# Fitting a nanobody to a fungal acylphosphatase

Target, an acylphosphatase from leotiomyceta: MAKRIAFEVYGLVQGVCFRDFTQRRANSYGITGWCRNTAQGSVQGEAQGEEEPLGKLMKDISSGPSHARVDGVDKTDIELKEGETKFQVVR

Starting nanobody: QVQLVESGGGLVQSGDSLRLSCTASGRLSGLLSVGWYRQAPGKRRELVADIWSGGKITYADSVKGRFTISRDNTKDTVYLQMNSLKPEDTAVYYCNALGRKDLQVYWGKGTQVTVSS

A model of the two together, with the target as the first chain:
Amino acid sequence: MAKRIAFEVYGLVQGVCFRDFTQRRANSYGITGWCRNTAQGSVQGEAQGEEEPLGKLMKDISSGPSHARVDGVDKTDIELKEGETKFQVVR
Amino acid sequence: QVQLVESGGGLVQSGDSLRLSCTASGRLSGLLSVGWYRQAPGKRRELVADIWSGGKITYADSVKGRFTISRDNTKDTVYLQMNSLKPEDTAVYYCNALGRKDLQVYWGKGTQVTVSS
């Protein structure tokens, strides 16, 4: 049963390969979506997939890559989107 | 919302054993995963062990063969049995859970484990 979430990650999360980390983990779990840096210093995105893969991604982005410091993660359930084939870093 | 309460930390000597407990405010069946992280002074918080709802267990390489994670669904409690403790295991140990429906990550307040030589 696929779900789609919007997420936003706060902390020392830009300039630390956070988006690449998220993209690699999401694609390895078969999750589609996107992420980007915001002007406010956070990383935001959307992720769509099955419950357990999405849970794995949520745990990954709550820790972040080795140089990041994650202070918080916001998550909102959103409507499914059709036609996505991969997880991408976007501008 | 899930609350997680750790217990069982303390000061022990190298080679000793210690058992940590984490009790969840709801049913463990409402969680996709539950487990333990630790954070030593000056270090990043790292995964120690977790159990996923399908029964899969993961251990950090540094604790394999020494630590055992288990759960008791009737008490909604997860345990970390820590054997052959080393000074390097000194850290605050945090219970961690991932909600099945809400996909939220929950943390306990942590319990200190100190291993003297």
């Amino acid at each position: 049963m696929a779900k789609r979430i919007a997420f936003e990650v706060y902390g020392l999360v830009q300039g630390v390969c956070f988006r690449d980390f998220t993209q690699r983990r999401a694609n390895s779990y078969g999750i589609t979506g996107w992420c980007r840096n915001t002007a406010q210093g956070s990383v935001q995105g959307e992720a769509q997939g099955e419950e357990e893969p999405l849970g794995k991604l949520m745990k990954d982005i709550s820790s972040g890559p080795s140089h990041a410091r994650v202070d918080g993660v916001d998550k909102t359930d959103i409507e499914l989107k059709e036609g996505e084939t991969k997880f991408q870093v976007v501008r | 919302q899930v609350q997680l309460v750790e217990s069982g930390g303390g000061l022990v000597q190298s080679g000793d054993s210690l058992r940590l407990s984490c009790t969840a405010s709801g049913r463990l069946s409402g969680l996709l995963s539950v487990g333990w992280y630790r954070q030593a002074p000056g270090k990043r918080r790292e995964l120690v062990a977790d159990i996923w709802s399908g029964g899969k267990i993961t251990y950090a390489d540094s604790v394999k063969g020494r630590f055992t994670i288990s759960r008791d669904n009737t008490k909604d409690t997860v345990y970390l049995q820590m054997n052959s403790l080393k000074p390097e295991d000194t850290a605050v140990y945090y219970c961690n859970a991932l909600g099945r429906k809400d996909l939220q990550v929950y943390w306990g307040k942590g319990t200190q484990v100190t291993v003297s030589s």

The site centres on a target helix bearing E51, E52, G55, K56, M58 and K59, flanked by strand residues K3 and K75 and the G64–A68 loop. The nanobody meets the helix with all three CDRs and reaches the loop with framework R44. Numbering is sequential along each chain rather than by an antibody scheme. All structures and binding effects here are computed, not measured.

## 1. L98E, K101Y, V105H

Adding L98E, K101Y and V105H to the binder should make binding much weaker. In the parent, here the starting design, L98 and V105 lie against the target helix, while K101 hydrogen-bonds to target K3 through its backbone. The variant has no reliable pose. Polar groups may suit the helix contacts poorly, but the changes cannot be separated.

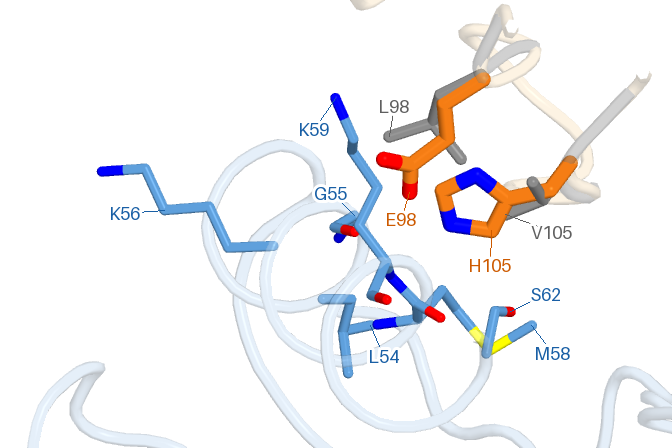
L98E and V105H overlaid on the parent's pose near target G55, M58 and K59, with old side chains gray, new ones orange and target residues blue. Dashes in these pictures mark polar contacts in a single prediction; the description keeps to bonds found in a majority of the models.

## 2. L98M

L98M is likely detrimental relative to the parent. Methionine covers target G55 and K59 as leucine did, but neighbouring D102 loses its backbone hydrogen bond to target K75, and L103 leaves target K3. The longer chain may unsettle CDR3 in this setting.

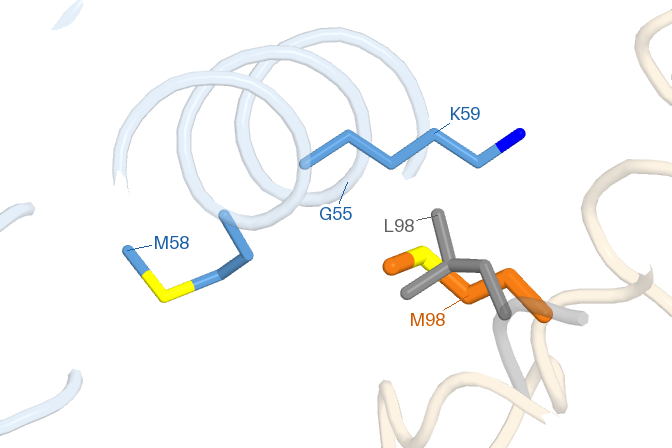
L98M beside target G55, M58 and K59.

## 3. W52Y

W52Y is predicted to reduce affinity sharply. The parent's tryptophan spreads across target E52, K56 and K59, whose long side chains offer hydrocarbon surface beneath their charges. With tyrosine, no dependable pose emerges, suggesting that a single ring cannot replace the broad indole.

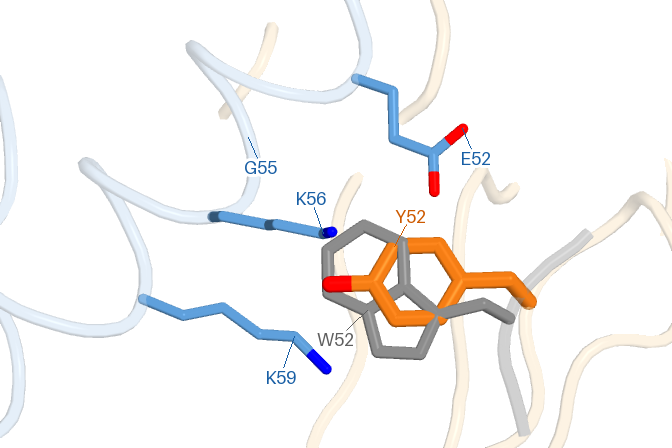
W52Y beside target E52, G55, K56 and K59.

## 4. L98V, R100K, L103T

With L98V, R100K and L103T, modelled affinity worsens. V98 no longer reaches target G55, K100 only grazes target E51 where arginine made a salt bridge, and T103 keeps target K75 but gives up K3 and L54. All three shorten a side chain, so the combined loss of contact is a plausible cause.

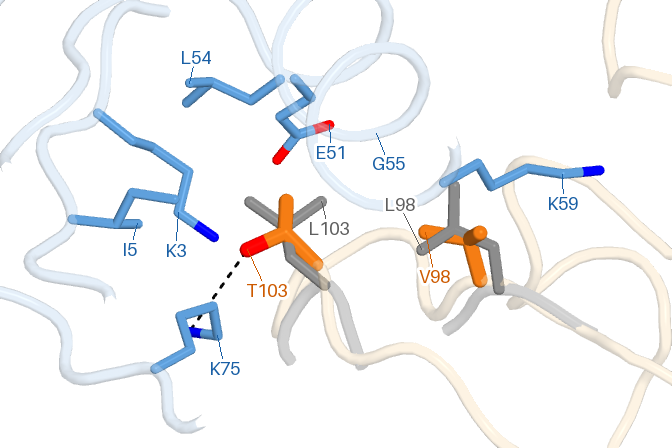
L103T and L98V near target K3, L54, G55, K59 and K75.

## 5. V105M

With V105M, predicted binding goes up, and this variant becomes the parent. Methionine retains target K59 but drops valine's contacts with M58 and S62. Elsewhere, binder L32 gains target E52 and binder W52 gains target G55, while L103 leaves target K3. Better seating on the helix is possible, though the local contacts do not explain the gain.

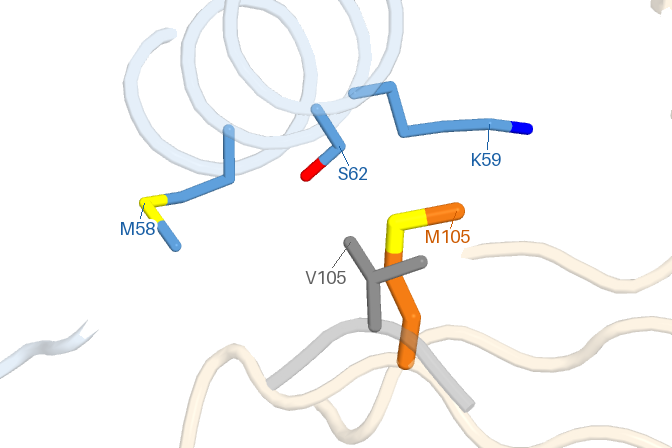
V105M beside target M58, K59 and S62.

## 6. L32F

L32F likely makes a poorer binder than the parent. The ring touches target E51 and E52, just as leucine does, but binder W52 loses target G55 and binder R100 loses both its packing and its salt bridge with E51. I suspect the ring fits less well than leucine and disturbs its neighbours.

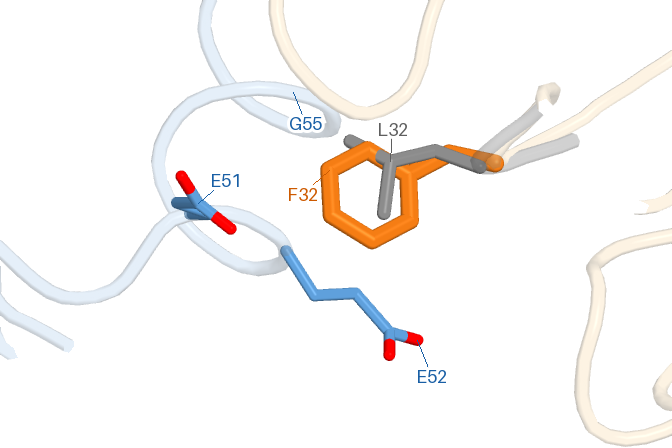
L32F beside target E51, E52 and G55.

## 7. G54S, K56S, L98M

Adding G54S, K56S and L98M should tighten binding, and all three are carried forward. Where glycine had no steady contact, S54 hydrogen-bonds to target E52 through both side chain and backbone. K56S removes a binder positive charge that sat close to the target's own K56. M98 keeps target G55 but leaves K59.

Since L98M alone hurt an earlier parent, the CDR2 changes are the more appealing explanation, but neither is isolated.

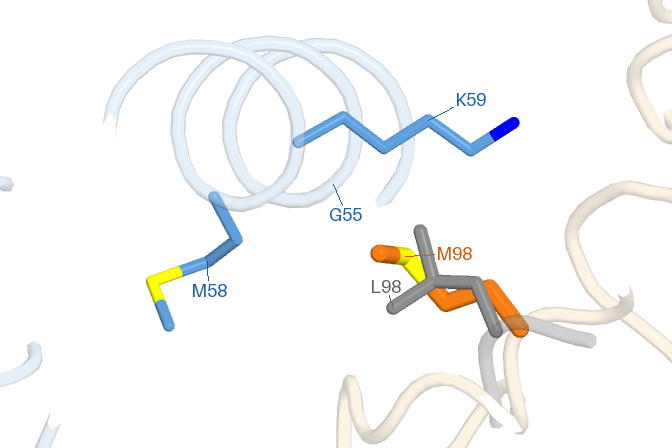
L98M beside target G55, M58 and K59.

## 8. S33A, S54P, L103P

S33A, S54P and L103P are likely very detrimental together, and the model cannot place the variant reliably. Alanine lacks the hydroxyl that bonded to target K59. Proline at 54 has neither hydroxyl nor backbone NH to offer target E52, and proline at 103 constrains CDR3 where leucine lay against target K75. Any of these could contribute.

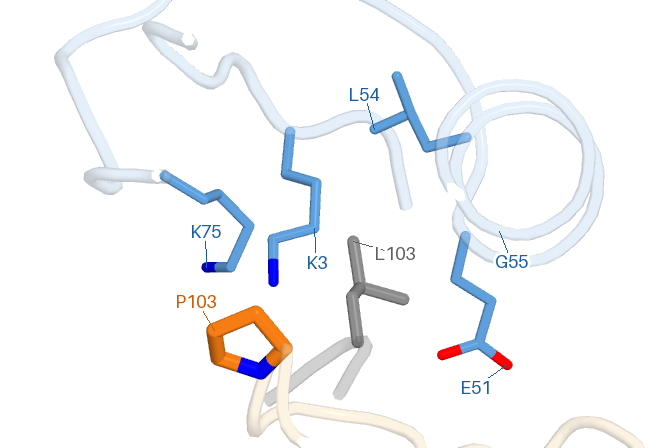
L103P overlaid on the parent's pose near target K3, L54 and K75.

## 9. S33R, S56A, L103V

The set S33R, S56A and L103V is predicted to be strongly affinity-reducing. The parent's S33 bonds to target K59, S56 only brushes the helix, and L103 rests on target K75. A bulky cation next to K59 is my main suspect, though there is no trustworthy pose to check it against.

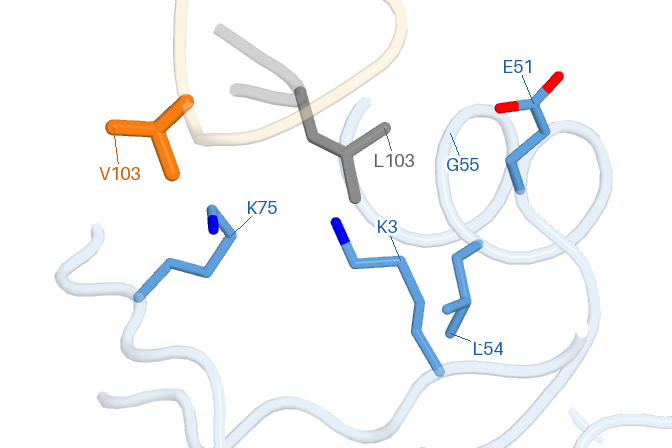
L103V overlaid on the parent's pose near target K3, L54 and K75.

## 10. S54G, R100Y, L103F

With S54G, R100Y and L103F, modelled affinity is maintained, and the parent stays. F103 extends beyond target K75 into a partly hydrophobic patch formed by K3, I5, E51, L54, G55 and M58. Y100 still lies against target E51 and makes a backbone hydrogen bond to K3, but the salt bridge is gone. G54 loses the hydrogen bonds to target E52, although binder S56 picks one up. Gains and losses may cancel.

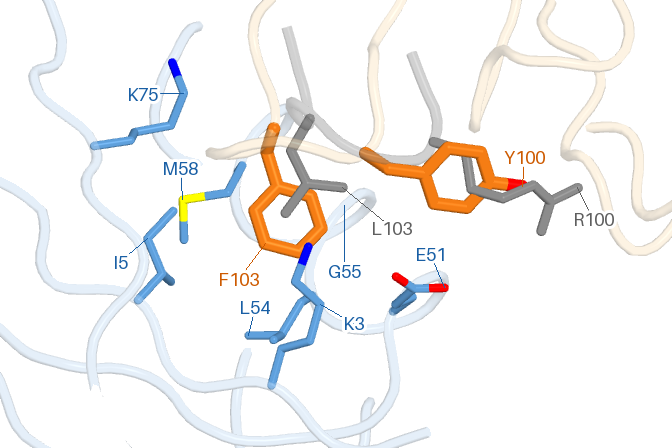
L103F and R100Y near target K3, I5, E51, L54, M58 and K75.

## 11. S33G, D50E, M105L

After S33G, D50E and M105L, predicted binding stays put, and none is kept. Target K59 loses its hydrogen bond from binder position 33 but gains one from binder Y37, while E50 preserves the salt bridge and L105 the packing. Binder R44 lets go of the target backbone from S63 to P65. K59 seems to accept some rearrangement of its partners.

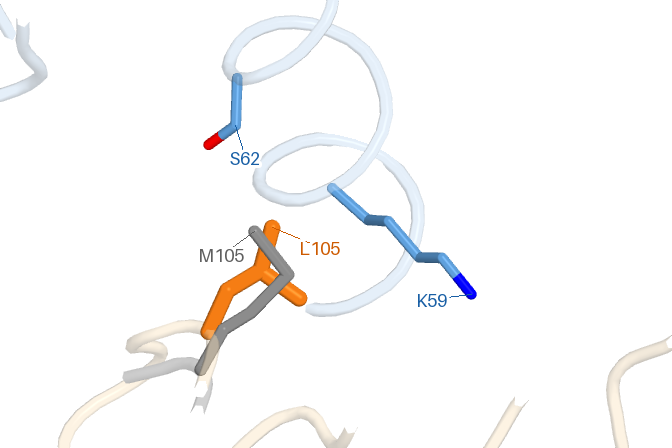
M105L beside target K59 and S62.

## 12. R100S

R100S is likely on par with the parent, so arginine stays. Serine trades the salt bridge and packing against target E51 for a hydrogen bond, and the backbone of binder K101 also bonds to E51. Neutral partners apparently serve this glutamate about as well as a charged one.

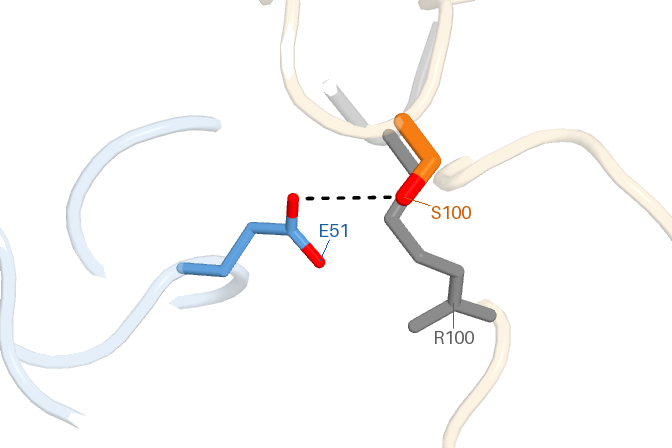
R100S beside target E51.

## 13. L32Y, S33H, S54T

Adding L32Y, S33H and S54T should weaken binding greatly. Each enlarges a side chain that meets the target helix: L32 at E51 and E52, S33 at K59, and S54 at E52. Crowding is plausible, but without a settled pose I cannot assign blame.

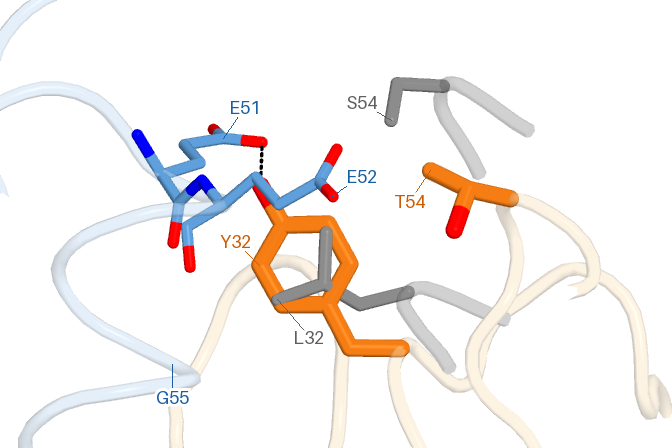
L32Y and S54T near target E51, E52 and G55.

## 14. L32T, W52F, S53G

L32T, W52F and S53G are likely highly detrimental as a set. T32 swaps leucine's packing on target E51 and E52 for a hydrogen bond to E51. F52 keeps target E52 and K56 but loses G55 and K59, while position 53 hardly meets the target either way. The shrunken aromatic footprint echoes W52Y, although W52F is not tested alone.

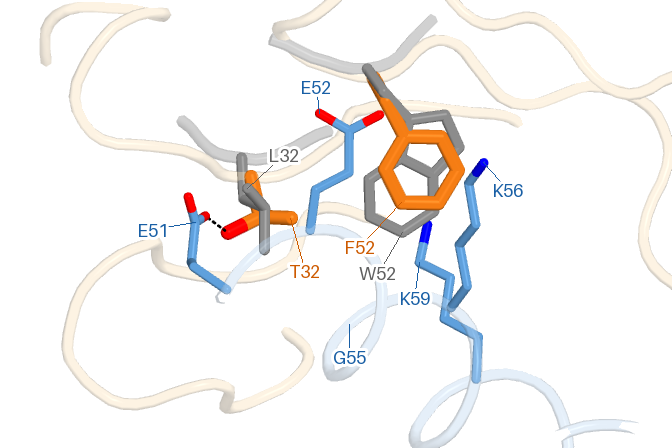
W52F and L32T near target E51, E52, G55, K56 and K59.

## 15. S33G, W52D, S53D

S33G, W52D and S53D are expected to cut affinity severely, and no credible pose is found. Glycine gives up the hydrogen bond to target K59, but was tolerated in variant 11, so suspicion falls on the aspartates. They remove the indole's packing and put negative charge near target E52.

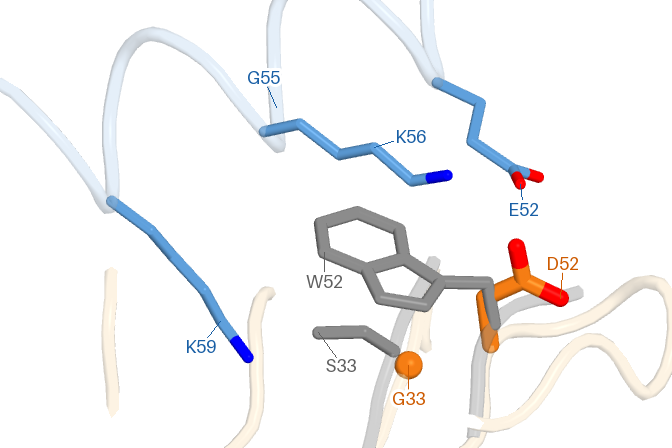
W52D and S33G overlaid on the parent's pose near target E52, G55, K56 and K59.

## 16. L32R, S54K, L103Y

With L32R, S54K and L103Y, computed affinity worsens greatly. R32 forms a salt bridge with target E51 but sits near the like charge of target K3, and binder R100 loses its hold on E51. K54 forfeits serine's hydrogen bonds to target E52, and binder S33 loses target K59. Y103 fills much the same patch as F103 did, yet that broad contact does not rescue the set.

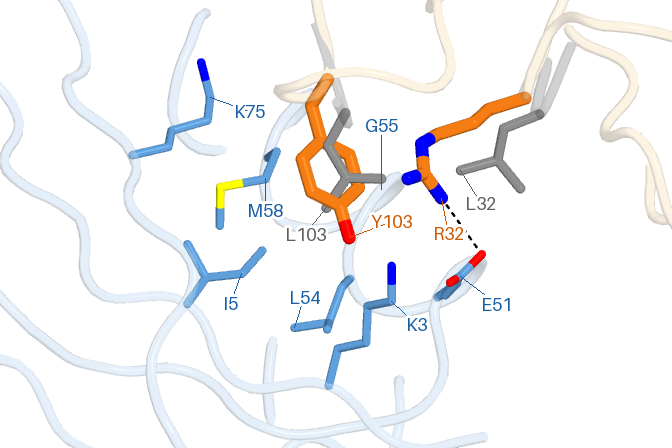
L103Y and L32R near target K3, I5, E51, L54, M58 and K75.

## 17. T58D

With T58D, predicted binding stays about level, and the change is not kept. Threonine has no steady contact, and aspartate merely skims target K56, probably too peripheral for the opposite charges to matter.

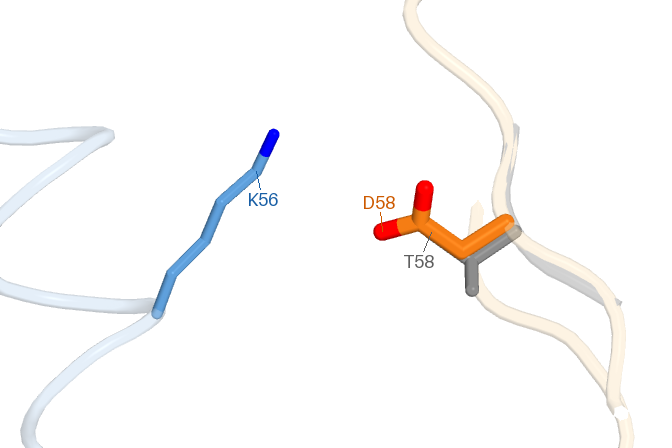
T58D beside target K56.

## What this target wants

The best design is variant 7, carrying G54S, K56S, L98M and V105M. It is predicted to bind far better than the start, with a confidently modelled interface.

Final nanobody: QVQLVESGGGLVQSGDSLRLSCTASGRLSGLLSVGWYRQAPGKRRELVADIWSSGSITYADSVKGRFTISRDNTKDTVYLQMNSLKPEDTAVYYCNAMGRKDLQMYWGKGTQVTVSS

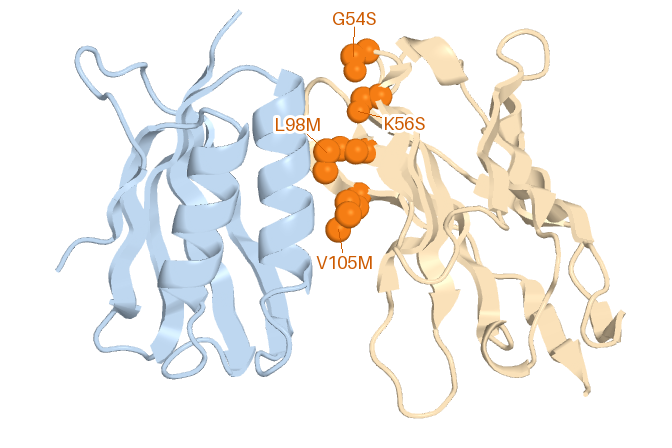
The final complex, with the target pale blue, the binder pale orange and side chains that differ from the start as orange spheres.

The predictions favor tryptophan at binder position 52, spanning the helix from target E52 to K59, and leucine at 32 against target E51 and E52. Every variant replacing either fares worse. Around target K59, they favor an acid at binder 50, serine or glycine at 33, and methionine over valine at 105, with leucine tolerated in one combination.

Serines at binder 54 and 56 are favored as part of a set with M98, offering a hydrogen-bond donor to target E52 and no positive charge beside target K56. Binder R44 holds the target loop's backbone, though it is never varied. CDR3 allows some latitude: arginine or serine at 100 serves target E51, and leucine at 103 rests on target K75, with phenylalanine tolerated in one combination.

The predictions argue against a smaller ring at 52 or an aromatic at 32. Less certainly, because these appear only in combinations, they also disfavor large residues at 33, prolines at 54 and 103, and added charges at 32 or 52–54.